Target, the UPF0102 protein Hipma_1460 from Hippea: MLRLRKKDSNKIGRWAEEKAAHLLKNNGYTIIQRNFHCRDGEIDIIAQKGDLLVFIEVKARFDGSEPLEFVDLKKRSKIIKCAKFYMLKYKISDVDIRFDAIGIIKDATNWIKNAFMEE

Starting nanobody, numbered sequentially along its chain: QVQLVESGGGLVQAGGSLKVSCAASGRFFNLLAIAWFRQAPGKEREFVSGINPLGGTEYADSVKGRFTISRDNTKNTVSLQMDSLKPEDTAVYYCAAAYPDNENLSTASNYSYWGQGTQVTVSS

All structures and binding effects here were predicted by a model, and experiments might show otherwise.

The first design mutated the nanobody with Phe28→Leu, Leu54→Ala and Tyr99→Val. Phe28, in CDR1, had lain against target Gln48, Asp51, Leu53 and Val95; Leu54, in CDR2, against target Lys89 and Tyr90; and Tyr99, in CDR3, against target Thr30 and Ile32. Computed binding went down sharply, and no reliable complex emerged. Shrinking all three side chains probably removed too much nonpolar surface. The starting nanobody remained the working design.

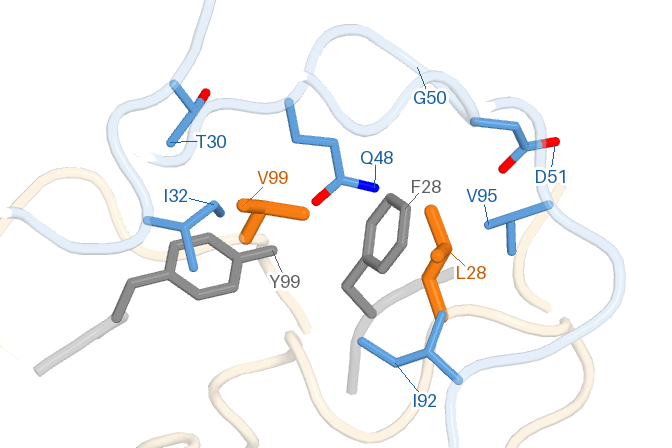
Phe28→Leu and Tyr99→Val near target Thr30, Ile32, Gln48 and Val95, with old side chains gray, new ones orange and target residues blue. In every panel, a dashed line is a polar contact in that particular model; only those that persist from model to model count as bonds in the text.

Phe28→Ile and Leu54→Phe were next combined with Leu31→Lys, replacing a CDR1 leucine nestled among target Ile32, Tyr86, Tyr90 and Ile92. The predicted effect was strongly negative, and the binder could not be placed with confidence. Burying a charge among those hydrophobic residues was one plausible cost.

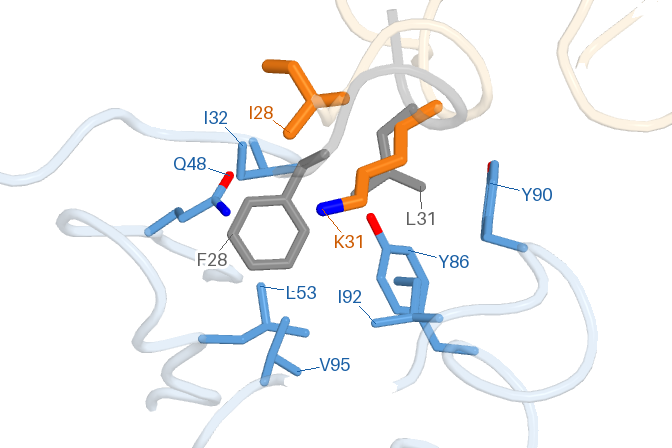
Leu31→Lys and Phe28→Ile beside target Ile32, Leu53, Tyr86 and Tyr90.

Another design carried Arg27→Tyr, Tyr99→Trp and Asp101→Glu. Arg27 had touched target Asp51 and hydrogen-bonded to the backbone of target Asp94, while Asp101 had no steady partner. The set was predicted to be tolerated, with little change, and was not kept. Tyr27 rested on target Gly50 and Asp51, Trp99 kept its predecessor's partners, Glu101 found none, and Phe28 also reached target Leu52. Added packing may have offset the lost hydrogen bond.

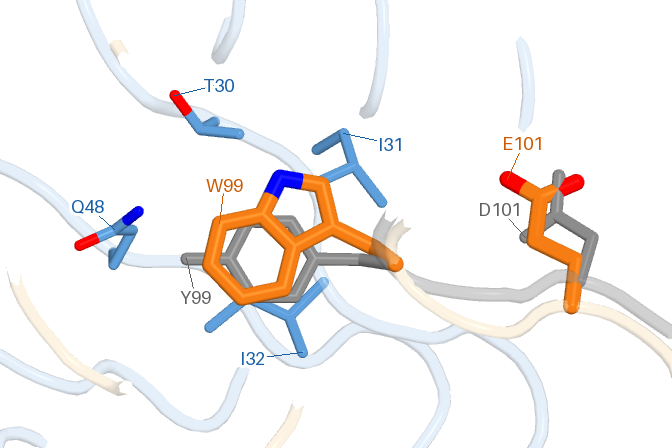
Tyr99→Trp and Asp101→Glu with target Thr30, Ile31, Ile32 and Gln48.

Phe28→Trp and Leu31→Tyr enlarged the two hydrophobic CDR1 contacts, while Tyr113→Glu replaced a CDR3 residue that grazed target Thr30. This was predicted to be severely damaging. No dependable pose remained, perhaps because the larger rings did not fit.

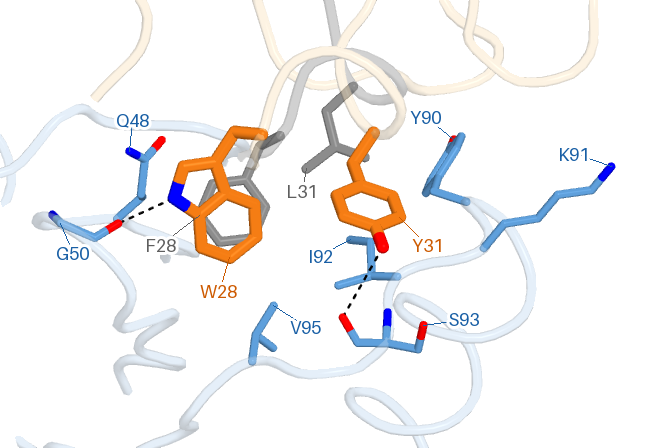
Phe28→Trp and Leu31→Tyr near target Gln48, Tyr90, Ile92 and Val95.

Arg27→Tyr and Tyr99→Trp returned alongside Pro100→Ile, at a CDR3 position that had only brushed target Ile32. Computed binding went up greatly, and this became the working design. Tyr27, Trp99 and Phe28 packed as they had when the pair was first tried, but Ile100 now met target Gln33, Tyr86 and Tyr90, and Asp101 touched target Gln33. Since the pair had brought no gain alongside Asp101→Glu, Ile100 was the likeliest cause, its branched side chain bridging a target strand and helix.

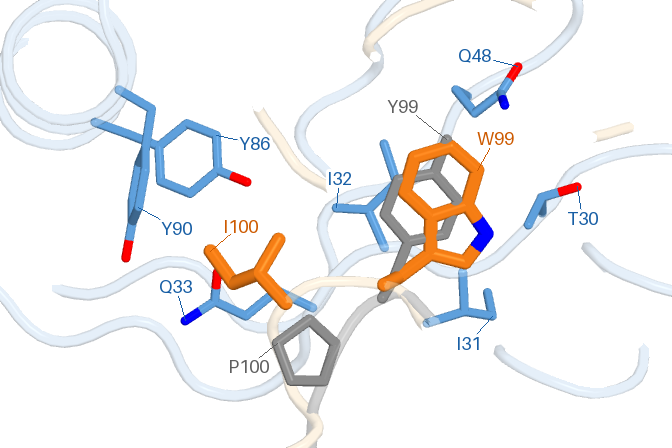
Tyr99→Trp and Pro100→Ile with target Thr30, Ile32, Gln33, Tyr86 and Tyr90.

On this background, Trp99→Tyr and Ile100→Tyr were joined by Asn30→Leu, replacing a CDR1 residue hydrogen-bonded to the backbone of target Tyr90. The predicted effect was very negative, leaving the binding geometry unresolved. Leucine's side chain cannot form hydrogen bonds, and tyrosine may have been too bulky at position 100.

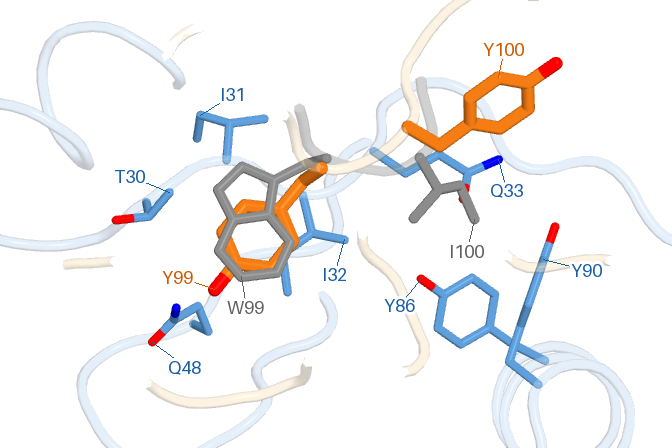
Trp99→Tyr and Ile100→Tyr laid onto the working design's pose, near target Ile32, Gln33, Tyr86 and Tyr90.

Phe28→Met, Leu31→Phe and Ile100→Phe reshaped side chains that together covered target Ile32, Leu53, Tyr90 and their neighbors. Computed binding went down steeply, with no trustworthy complex. All three replacements were hydrophobic, which suggested that shape mattered as well as nonpolar character.

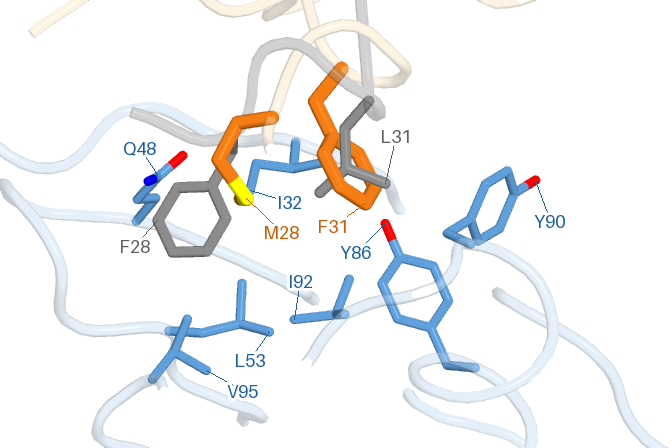
Phe28→Met and Leu31→Phe among target Ile32, Leu53, Tyr90 and Val95.

Tyr27→Phe, Phe28→Ile and Leu31→Glu altered CDR1 where it met target Gly50, Leu53 and Ile92, respectively, among others. The combination was predicted to be highly damaging, and the nanobody's position became uncertain. A carboxylate in the nonpolar site of Leu31 and the loss of the Phe28 ring were both plausible causes.

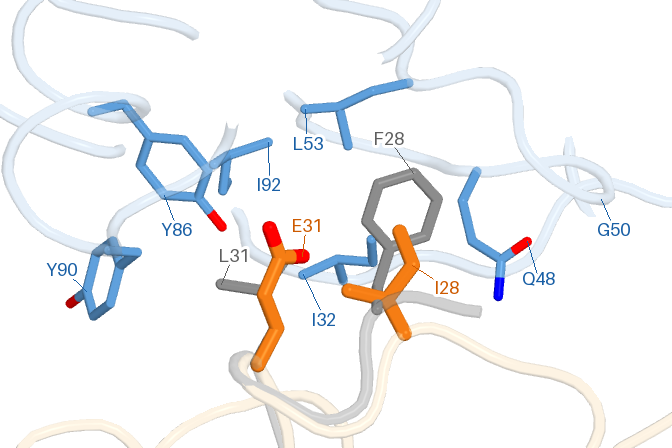
Phe28→Ile and Leu31→Glu superimposed on the working design's pose, near target Ile32, Leu53, Tyr90 and Ile92.

The reversion Tyr27→Arg came with Pro53→Met and Leu54→Gly. Both CDR2 residues had leaned on target Tyr90, and Leu54 on target Lys89 too. A large negative effect was predicted, without a credible pose. Removing a proline and adding a glycine may have loosened the loop while stripping its contact with the helix.

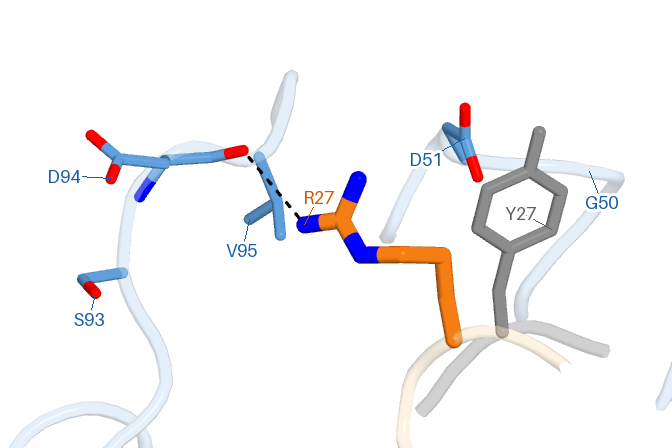
Tyr27→Arg beside target Gly50, Asp51, Asp94 and Val95.

Ile34→Met and Ser106→Pro changed residues with no steady target contact, and Asp101→Glu lengthened one that touched target Gln33. The set was predicted to be advantageous and became the working design. Glu101 packed against target Arg34, formed a salt bridge with it, and made a backbone-to-backbone hydrogen bond with target Ile32. Asn30 gained a hydrogen bond to the backbone of target Lys91. Glutamate's longer reach probably helped, although Met34 and Pro106, still without partners, could have acted indirectly. Glu101 had found no partner when tried beside Pro100, so its value seemed to depend on the surrounding loop.

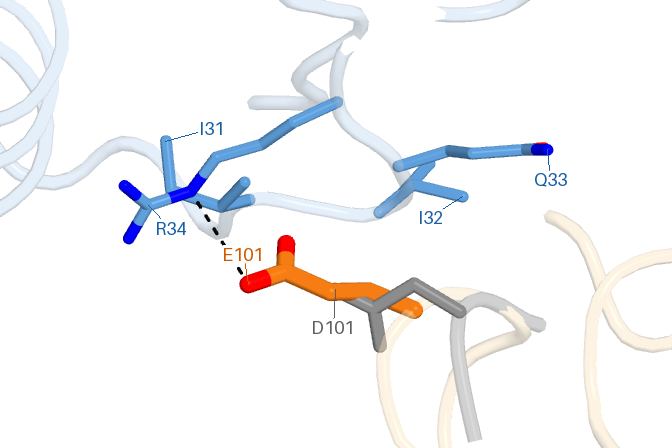
Asp101→Glu with target Ile31, Ile32, Gln33 and Arg34.

Tyr27→Lys, Leu54→Met and Ile100→Tyr then replaced residues lying on target Gly50 and Asp51, Lys89 and Tyr90, and Gln33 and Tyr90, respectively. Computed binding went far down. Lys27 touched target Asp51 and Val95 and bonded to the Asp94 backbone, and Met54 kept the helix contacts. However, Tyr100 only skimmed the surface and Phe28 lost target Leu52, so poorer packing was the likely cost.

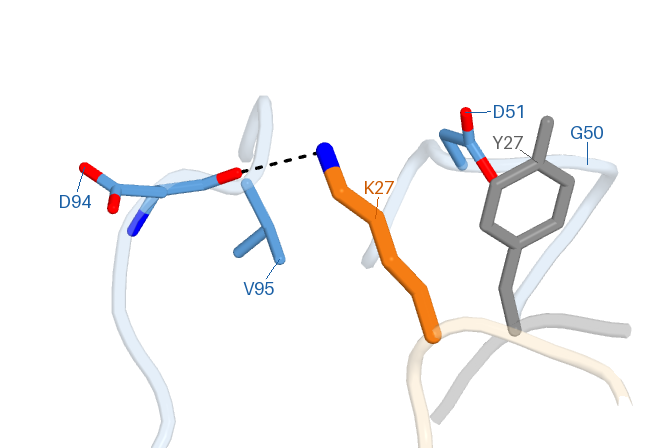
Tyr27→Lys near target Gly50, Asp51, Asp94 and Val95.

Leu54→Met was also tried with Asn30→Ala and Glu101→Asp, at the residues bonded to the target backbone at Tyr90, Lys91 and Ile32 and paired with target Arg34. The predicted effect was strongly negative. Met54 again held its contacts, but Ala30 and Asp101 hardly reached the target. Losing their hydrogen bonds and salt bridge probably explained the drop.

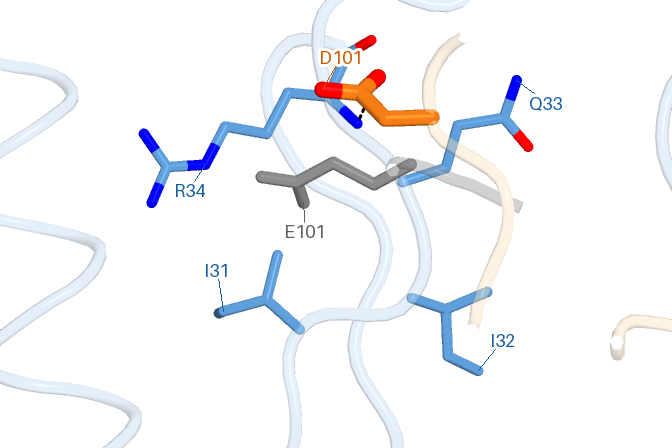
Glu101→Asp alongside target Ile32, Gln33 and Arg34.

Tyr27→Arg and Trp99→Tyr restored the original residues facing target Asp51 and Thr30, while Ile100→Val trimmed the side chain on target Gln33 and Tyr90. Together they were predicted to be very damaging. Arg27 regained its hydrogen bond and Tyr99 kept the same partners, but Phe28 lost target Leu52, and Val100 merely grazed target Ile32 and Gln33. Valine seemed too short to reach the helix, though the reversions may also have contributed.

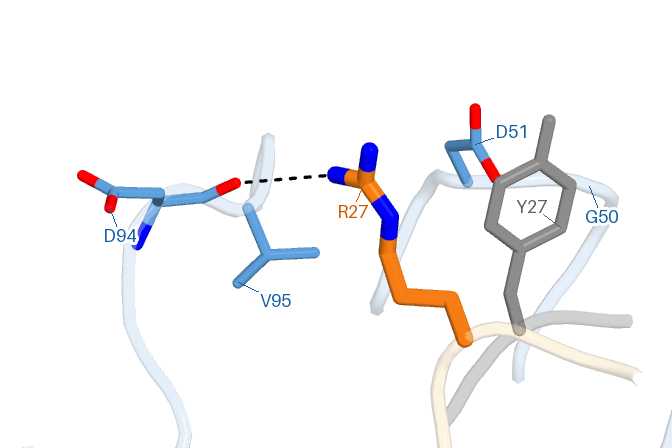
Tyr27→Arg with target Gly50, Asp51, Asp94 and Val95.

Tyr27→Arg and Trp99→Tyr were then paired with Phe28→Tyr, adding a hydroxyl to the ring surrounded by target Gln48, Asp51, Leu52, Leu53 and Val95. Computed binding went down heavily, and no convincing arrangement emerged. The hydroxyl may have been costly to bury, but its effect could not be separated from the reversions.

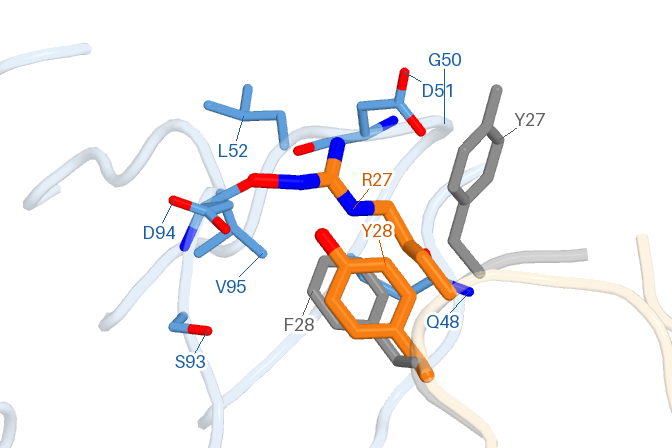
Phe28→Tyr and Tyr27→Arg near target Gln48, Asp51, Leu52 and Val95.

Tyr27→Trp, Leu31→Phe and Glu101→Ser changed the contacts with the target's Gly50 loop, hydrophobic patch around Ile92, and Arg34. The predicted effect was severely negative, with no secure pose to interpret. Crowding at position 31 and loss of the salt bridge were reasonable explanations.

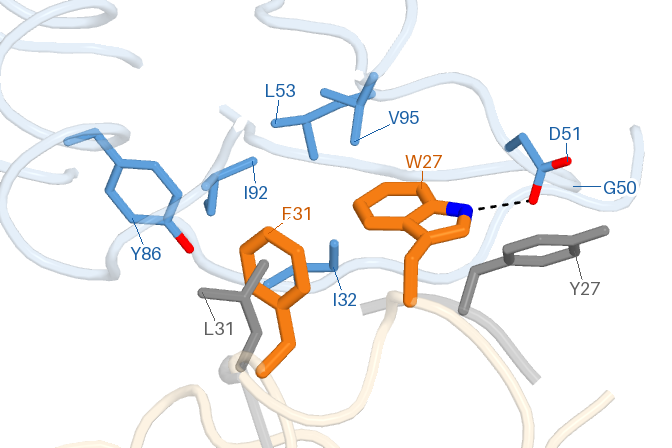
Leu31→Phe and Tyr27→Trp beside target Ile32, Gly50, Asp51, Tyr86 and Ile92.

The best design overall carried Arg27→Tyr, Ile34→Met, Tyr99→Trp, Pro100→Ile, Asp101→Glu and Ser106→Pro. Its computed binding was far above that of the starting nanobody, and its interface was predicted with moderate confidence.

Final sequence: QVQLVESGGGLVQAGGSLKVSCAASGYFFNLLAMAWFRQAPGKEREFVSGINPLGGTEYADSVKGRFTISRDNTKNTVSLQMDSLKPEDTAVYYCAAAWIENENLPTASNYSYWGQGTQVTVSS

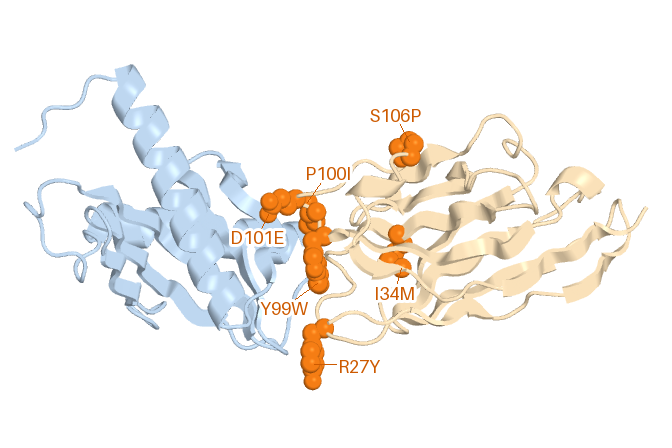
The whole final complex, with the target pale blue, the binder pale orange and side chains that differ from the start as orange spheres.

The predictions favored a binder with closely fitted hydrophobic side chains: Phe28 against target Leu53 and Val95, Leu31 among target Ile32, Tyr86, Tyr90 and Ile92, and Ile100 spanning target Gln33 and Tyr90. Pro53 and Leu54 covered the target helix, with aromatic Tyr27 and Trp99 extending the packing, though these two showed no independent benefit. The preferred polar contacts were Asn30, hydrogen-bonding to the target backbone, and an acid at position 101 long enough to reach target Arg34.

Because mutations always came in groups, individual preferences remained inferences. The predictions disfavored designs that replaced Phe28, put charge or an aromatic ring at position 31, used valine or an aromatic residue at 100, cut back Leu54, or shortened the polar side chains at 30 and 101.